Mutations in a nanobody designed against a (2Fe-2S) ferredoxin domain-containing protein

The target was a (2Fe-2S) ferredoxin domain-containing protein from Bellilinea caldifistulae.

Target sequence: MDTPKTVLHVCMGSACHQAGVFEILPVLQSLIEEYGLQDRLELKGAFCLGTCARAIVLKFDEDSILDINRRNVREKFIREVLSKVGVAES

Starting nanobody, numbered sequentially along the chain: QVQLQESGGGLVQAGGSLRLSCAASEHTSYAPVMGWFRQAPGKEREFVAAIDLRDGRLYYADSVKGRFTISRDNAKRTQYLQMSSLKPEDTAVYYCAAAIPDEESDGGEFTFYWGQGTQVTVSS

Here is the predicted structure of the unmutated complex.
């Protein structure tokens, strides 16, 4: 059975545009490549993730990751996303 | 799948101008956000410019503000990056990008598509 990719949603609403989501998009792509997640994790955009007041917002599985910025995106990705996807050598 | 094709790259002397174009196979007429990114040798890909087609707002990286202009010709379904006052630091592969709504998703999801890149080289 092929396993579908898990999706990491990036907020594309106006608040996240003003908070600089375009600057974190390439960082997120680079992290997916760095940890070898291309076959298990897909980066998609979404409007209205329900908590746009806490921009920038990501959503992974059923969880929202709030207050993302250029300084913390790597740490929050490792803590909130990588841990749930599983970093397996195989 | 959507295919994005950049054109207009090349070699130009510092202070010069180039206009990059990005054409899509079919679906970018409905893309709410389109943009340009670049990757210089030995560096990570970085944001250059974006346009939100829902409200017409334009976004630029600080390093290019006042020198680059993003625009779109809706009739041709083509977006452009007009680059002026080019510096050697602008040398990079430039990538077109688009956020395209998923046709089978009714939840407002977008897939990000990236072009293959066009080389821009600015000589001193």
């Amino acid at each position: 059975m092929d396993t579908p990719k898990t999706v990491l949603h990036v907020c594309m609403g106006s608040a996240c545009h003003q908070a600089g989501v375009f600057e974190i998009l390439p960082v997120l792509q680079s992290l997916i490549e760095e940890y070898g997640l291309q076959d298990r994790l897909e980066l998609k955009g979404a409007f209205c993730l329900g908590t746009c007041a806490r921009a920038i917002v990501l959503k992974f599985d059923e969880d929202s990751i709030l207050d993302i910025n250029r300084r913390n995106v790597r740490e929050k990705f490792i803590r909130e996303v990588l841990s749930k996807v599983g970093v397996a050598e195989s | 799948q959507v295919q994005l094709q950049e054109s207009g790259g090349g070699l130009v002397q510092a202070g010069g101008s180039l206009r990059l174009s990005c054409a899509a196979s079919e679906h970018t007429s409905y893309a709410p956000v389109m943009g340009w990114f670049r990757q210089a040798p030995g560096k990570e890909r970085e944001f250059v410019a974006a346009i939100d087609l829902r409200d017409g707002r334009l976004y630029y990286a600080d390093s290019v503000k006042g020198r680059f202009t993003i625009s779109r010709d809706n009739a041709k379904r083509t977006q452009y990056l007009q680059m002026s006052s080019l510096k050697p630091e602008d040398t990079a592969v430039y990538y077109c990008a688009a956020a395209i709504p998923d046709e089978e998703s009714d939840g407002g999801e977008f897939t990000f598509y990236w072009g293959q890149g066009t080389q821009v080289t600015v000589s001193s």

All structures and binding outcomes described here were computed, and none was measured.

The first variant changed the binder's aspartate 102 to glutamate, phenylalanine 110 to histidine and phenylalanine 112 to tryptophan, a probable impairment of binding. Within CDR3, Glu102 kept the salt bridge to target Lys44, and His110 kept the backbone hydrogen bond to target Gly45. Trp112 still touched target Met12 and Leu25, but gave up the strand residues Leu43, Lys44 and Gly45 for the helix residue Phe22. The larger ring may have fitted poorly, although no mutation was isolated.

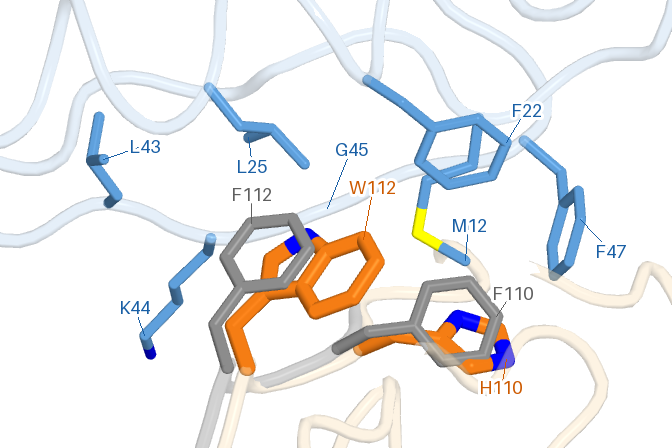
Phenylalanine 112 to tryptophan and phenylalanine 110 to histidine near target Met12, Leu25, Gly45 and Phe47, with old side chains gray, new ones orange and target residues blue. Throughout, dashed lines are the polar contacts of just the one model drawn; the text follows the consensus of the predictions, so the two can differ.

With phenylalanine 112 to glutamine alone, the binder was predicted to fall far below the starting design. No reliable bound arrangement emerged. Phe112 had rested on target Met12, Leu25 and residues 43 to 45, a largely nonpolar patch that a polar amide would probably cover poorly.

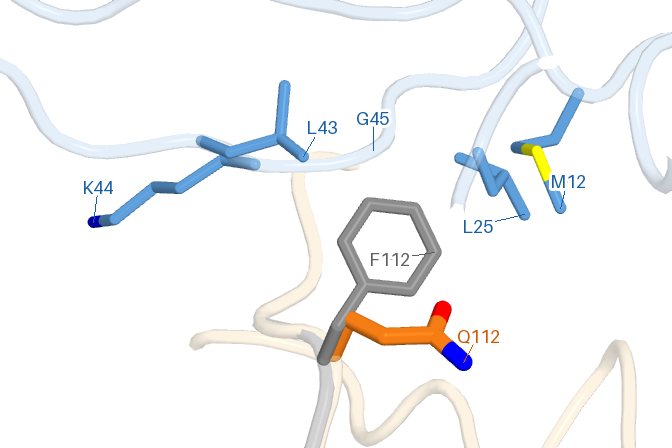
Phenylalanine 112 to glutamine, with target Met12, Leu25 and Leu43.

Valine 33 to proline, in CDR1, left predicted binding about the same. Val33 had touched target Met12 and Phe22, whereas proline made no consistent contact, suggesting that this packing was dispensable. The starting design was retained.

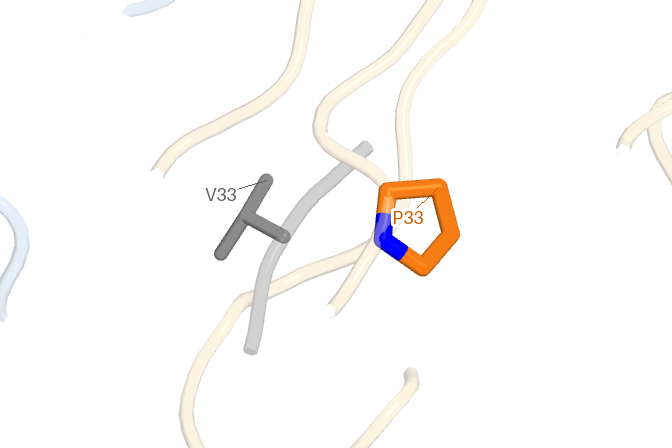
Valine 33 to proline, with the old binder superimposed on the new pose and no target residue near enough to draw.

Threonine 111 to histidine, in CDR3, probably made no difference to binding. Threonine had only grazed target Glu42 and Lys44. Histidine formed a hydrogen bond to Glu42, which may have done little more than replace bonds to water.

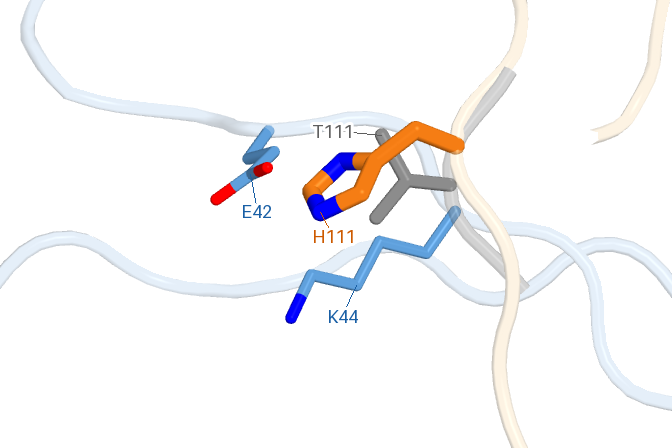
Threonine 111 to histidine, with target Glu42 and Lys44.

With phenylalanine 110 to valine, the binder was predicted to outperform the starting design. Valine preserved the backbone hydrogen bond to target Gly45 and the packing against target Gly45 and Phe47, but lost Ala46. The binder's Phe112 also reached target Val10. A nonpolar side chain without a rigid ring may have let CDR3 settle better against the target strand. This variant became the best design so far.

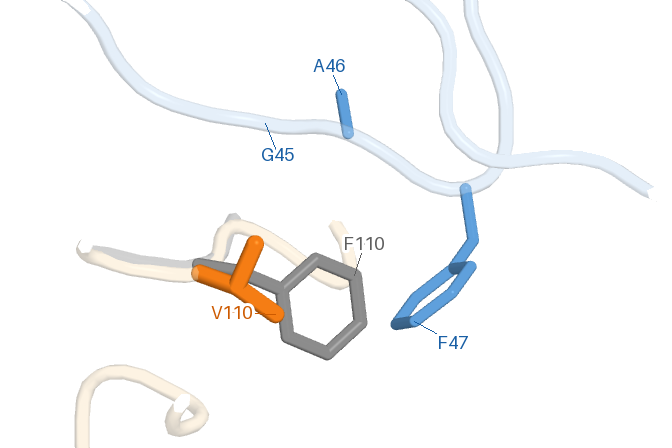
Phenylalanine 110 to valine, with target Gly45, Ala46 and Phe47.

Glutamate 104 to aspartate left the binder with about the same predicted strength. Neither residue at this CDR3 position had a lasting contact with the target, and the charge was unchanged.

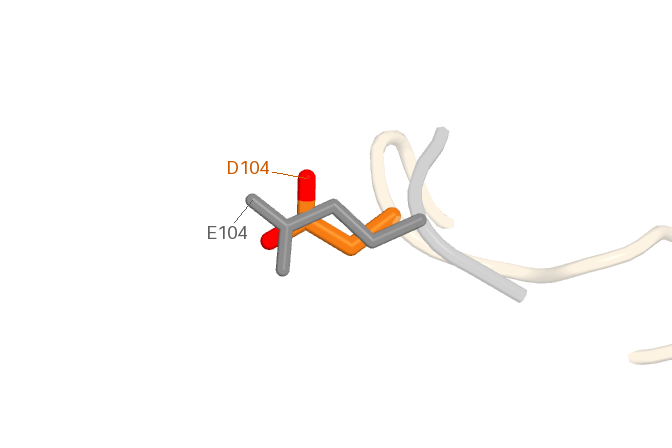
Glutamate 104 to aspartate, with no target residue near enough to draw.

Alanine 50 to glycine, in CDR2, was probably neutral. Removing the methyl group left only a glancing contact with target Phe22. Around target His17, the binder lost packing from Asp52 and gained it from Val33, while its Arg54 formed a hydrogen bond to the backbone of target Met12. These shifts may have offset one another.

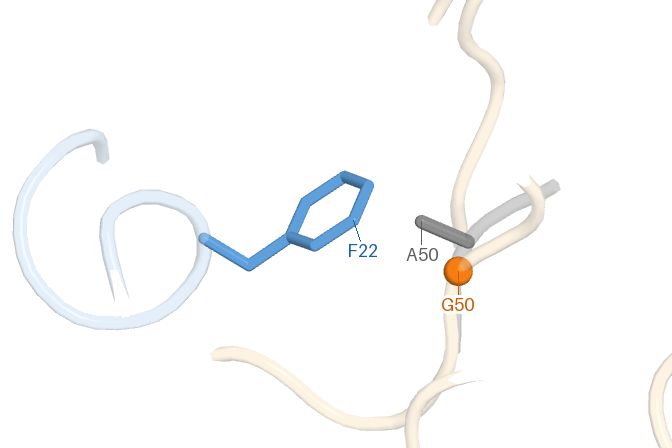
Alanine 50 to glycine, with target Phe22.

With arginine 54 to tyrosine, glutamate 109 to glutamine and phenylalanine 112 to tryptophan, the binder was predicted to do far worse than the best design so far. Tyr54 in CDR2 still lay against target Phe47, and Gln109 in CDR3 kept the hydrogen bond to target His9. Trp112 again touched target Phe22 and abandoned residues 43 to 45, this time losing Val10 too. That made tryptophan the likeliest cause, though the other mutations could have contributed.

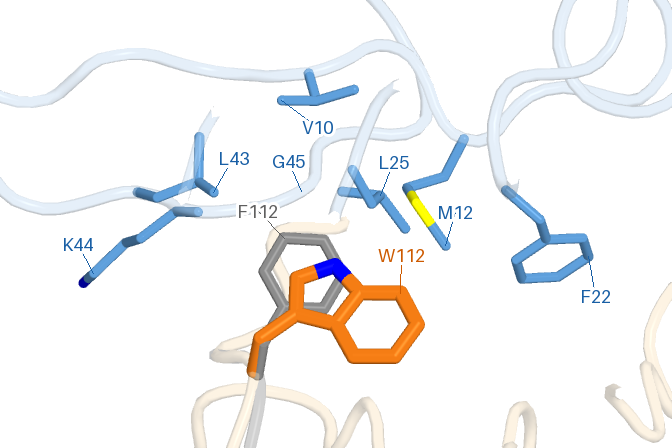
Phenylalanine 112 to tryptophan, with target Val10, Phe22 and Leu43 to Gly45.

Arginine 54 to tyrosine, tyrosine 59 to arginine and valine 110 to arginine together left a weaker predicted binder. Tyr54 added contacts with target Gly13 and Ser14, but Arg59 in CDR2 kept only target Phe22, losing His17. Arg110 preserved valine's contacts while placing a charge beside the nonpolar target Phe47. The binder's Pro32 and Val33 also lost their packing. Either new arginine could have been costly, but their effects were not separated.

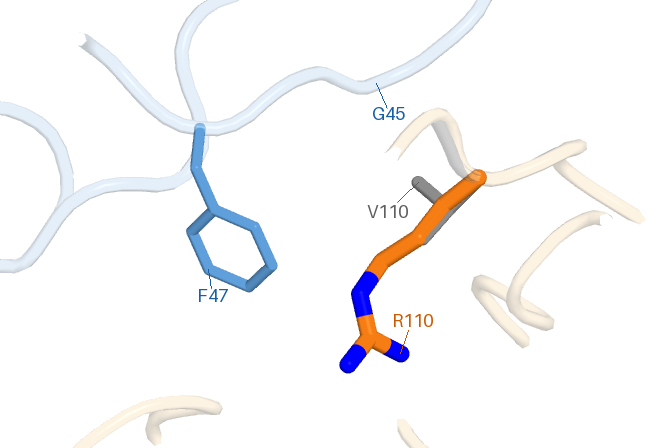
Valine 110 to arginine, with target Gly45 and Phe47.

Proline 32 to tyrosine, glutamate 109 to aspartate and phenylalanine 112 to asparagine probably impaired binding severely. The complex could not be modelled with confidence. The original residues had contacted target Phe47, His9 and the patch around Leu25, respectively. Given the earlier glutamine result, a polar amide at 112 may have been enough to explain the loss.

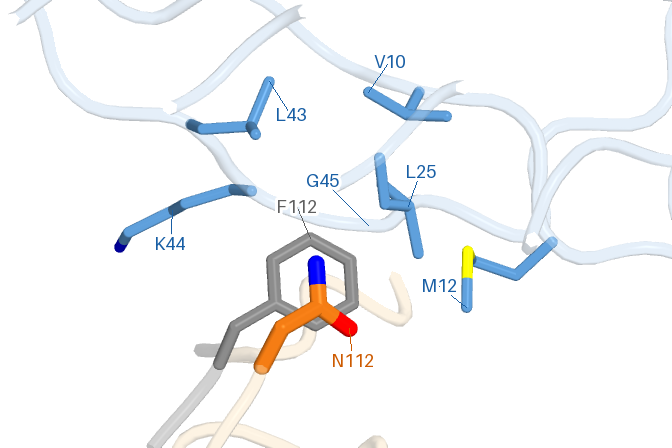
Phenylalanine 112 to asparagine, with target Val10, Met12, Leu25 and Leu43.

With phenylalanine 112 to proline, the binder was predicted to trail the best design so far by a wide margin. Proline merely brushed target Leu43 and Lys44, and no longer reached Val10, Met12, Leu25 or Gly45. Although nonpolar, it was probably too short for the patch and may have constrained the backbone. A new hydrogen bond from binder Tyr59 to target His17 did not compensate.

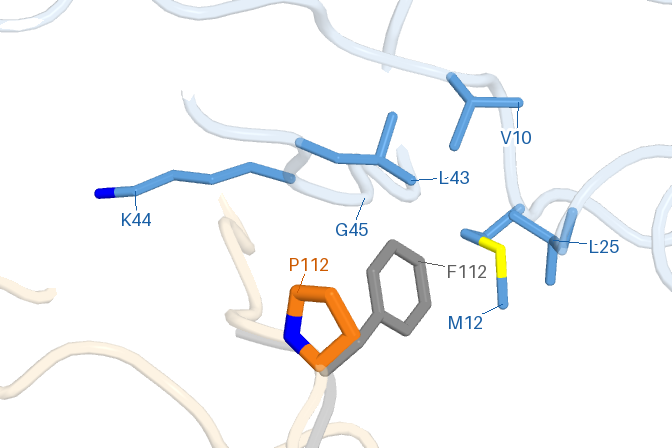
Phenylalanine 112 to proline, with target Val10, Met12, Leu25 and Leu43.

Proline 32 to methionine, in CDR1, left predicted binding essentially unchanged. Both residues rested against target Phe47, so the longer side chain found no new partner. The neighboring Val33 lost target Met12 and Phe47, again at no evident cost.

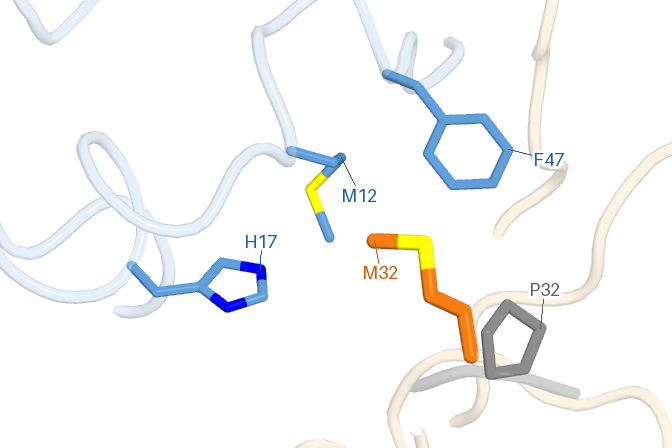
Proline 32 to methionine, with target Met12, His17 and Phe47.

Arginine 54 to lysine, aspartate 102 to leucine and phenylalanine 112 to leucine probably impaired binding. Lys54 scarcely reached target Phe47, and the uncharged Leu102 could not maintain the salt bridge to target Lys44. Leu112 held on to target Leu43 and Lys44 but lost the rest of the patch. All three mutations removed interactions, so none could be singled out.

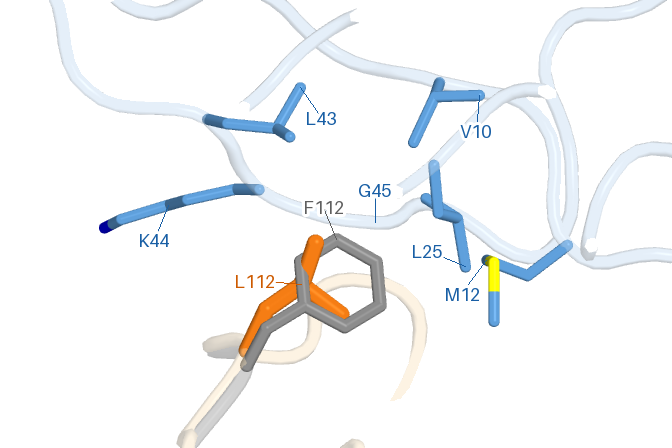
Phenylalanine 112 to leucine, with target Met12, Leu25, Leu43 and Lys44.

With glutamate 109 to tyrosine, the binder was predicted to match the best design so far. The hydrogen bond to target His9 disappeared, but the ring lay against His9 and Ala46, perhaps substituting packing for the polar interaction.

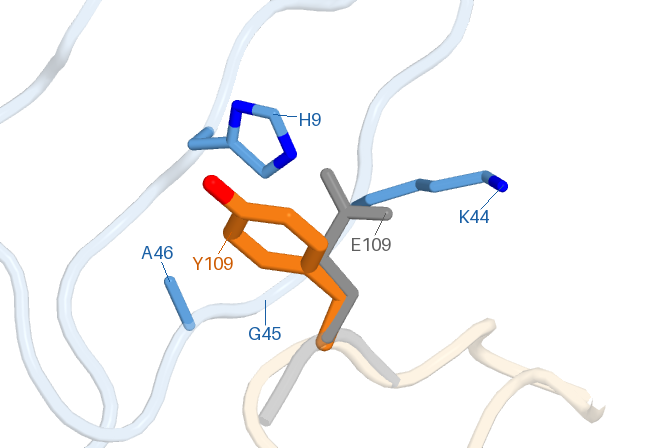
Glutamate 109 to tyrosine, with target His9 and Ala46.

Alanine 50 to tyrosine left the binder weaker in the prediction. Tyrosine kept the contact with target Phe22 and added packing and a hydrogen bond to the backbone at target His17, but the binder's Tyr59 lost Phe22. Since glycine had been tolerated, the position seemed to suit small residues, with a large ring crowding its neighbor.

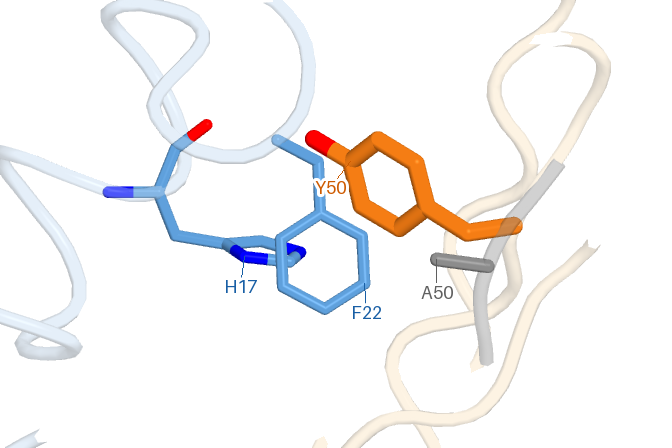
Alanine 50 to tyrosine, with target His17 and Phe22.

Glycine 108 to isoleucine, in CDR3, probably had little effect on binding. Both residues made a main-chain hydrogen bond to the backbone of target Phe47, an interaction that needs no particular side chain.

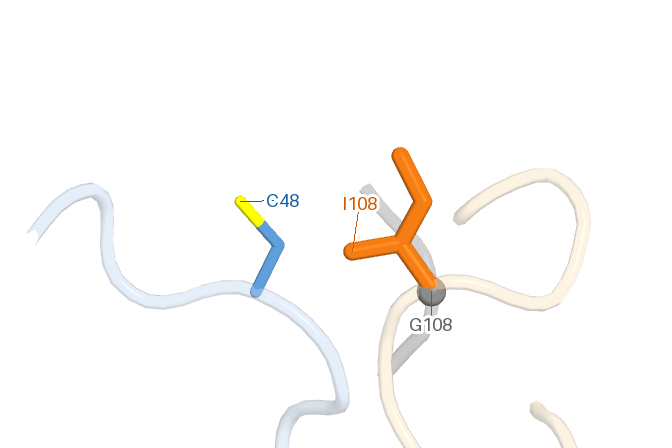
Glycine 108 to isoleucine, with target Cys48.

With proline 32 to alanine, proline 101 to valine and valine 110 to methionine, the binder was predicted to surpass the best design so far. Ala32 stayed against target Phe47, and Val101 in CDR3 joined it, where proline had made no stable contact. Met110 kept valine's interactions and extended to target Met12 and Ala46. Elsewhere, binder Tyr59 gained target Gln18, and Val33 lost target Phe47. Broader nonpolar coverage plausibly explained the gain, although no single mutation could be credited. All three were carried forward.

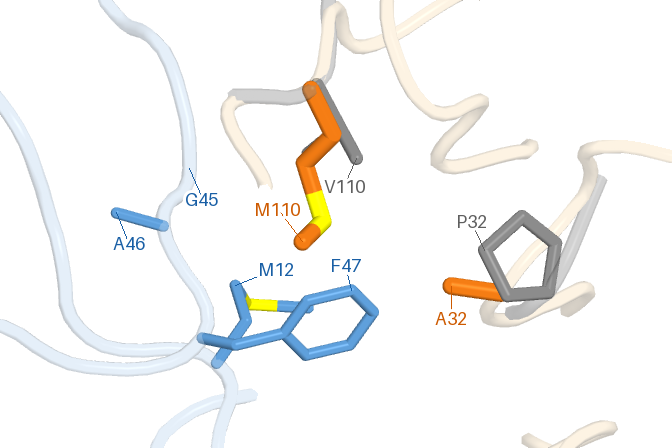
Valine 110 to methionine and proline 32 to alanine, with target Met12, Gly45, Ala46 and Phe47.

Aspartate 55 to tyrosine, glycine 107 to isoleucine and threonine 111 to aspartate left predicted binding about level. Tyr55 in CDR2 and Ile107 in CDR3, previously without steady contacts, only skimmed the target, at Ser14 and at His9, Ala46 and Phe47, respectively. Asp111 formed a salt bridge with target Lys44 but sat near the like-charged Glu42, and binder Asp102 lost its own bridge to Lys44. One ion pair had apparently replaced another.

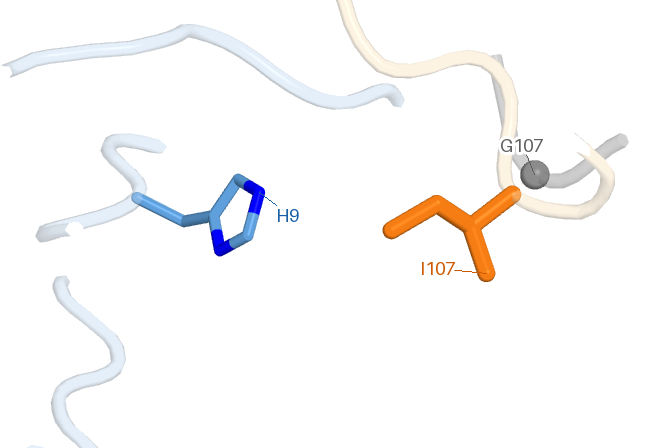
Glycine 107 to isoleucine, with target His9.

The best design overall differed from the start by proline 32 to alanine, proline 101 to valine and phenylalanine 110 to methionine, the last by way of valine. It was predicted to bind far better than the starting nanobody, with moderate confidence in the modelled interface.

Final sequence: QVQLQESGGGLVQAGGSLRLSCAASEHTSYAAVMGWFRQAPGKEREFVAAIDLRDGRLYYADSVKGRFTISRDNAKRTQYLQMSSLKPEDTAVYYCAAAIVDEESDGGEMTFYWGQGTQVTVSS

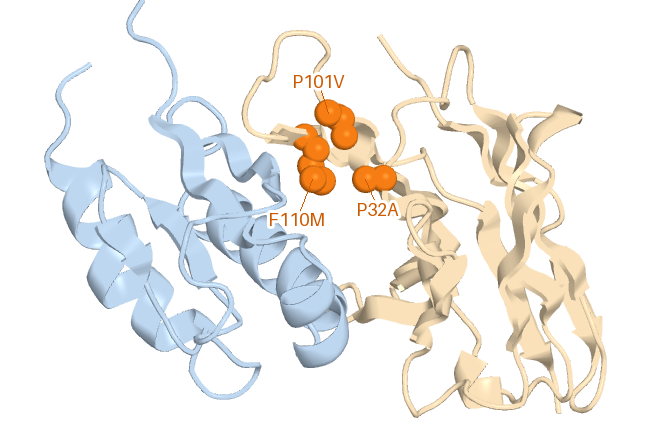
The final complex, with the target pale blue, the binder pale orange and side chains differing from the start as orange spheres.

Above all, the predictions favored phenylalanine at binder position 112, covering target Val10, Met12, Leu25 and residues 43 to 45. Glutamine and proline were very costly alone, and every combination containing tryptophan, asparagine or leucine there fared worse. Position 110 favored a nonpolar, nonaromatic side chain, valine or methionine, with backbone hydrogen bonds from binder residues 110 and 108 to target Gly45 and Phe47. Histidine and arginine at 110 appeared only in weaker combinations.

The favored design also placed small nonpolar residues at 32 and 101 against target Phe47, an acidic partner by target Lys44, and Tyr59 against target His17, Gln18 and Phe22. Its framework residues Phe37, Arg45 and Phe47 contacted the target helix but were never varied. Positions 33, 104, 108, 109 and 111 tolerated substitution without predicted gain. The predictions favored keeping position 50 small, and argued against adding hydrogen bonds at the expense of existing aromatic packing.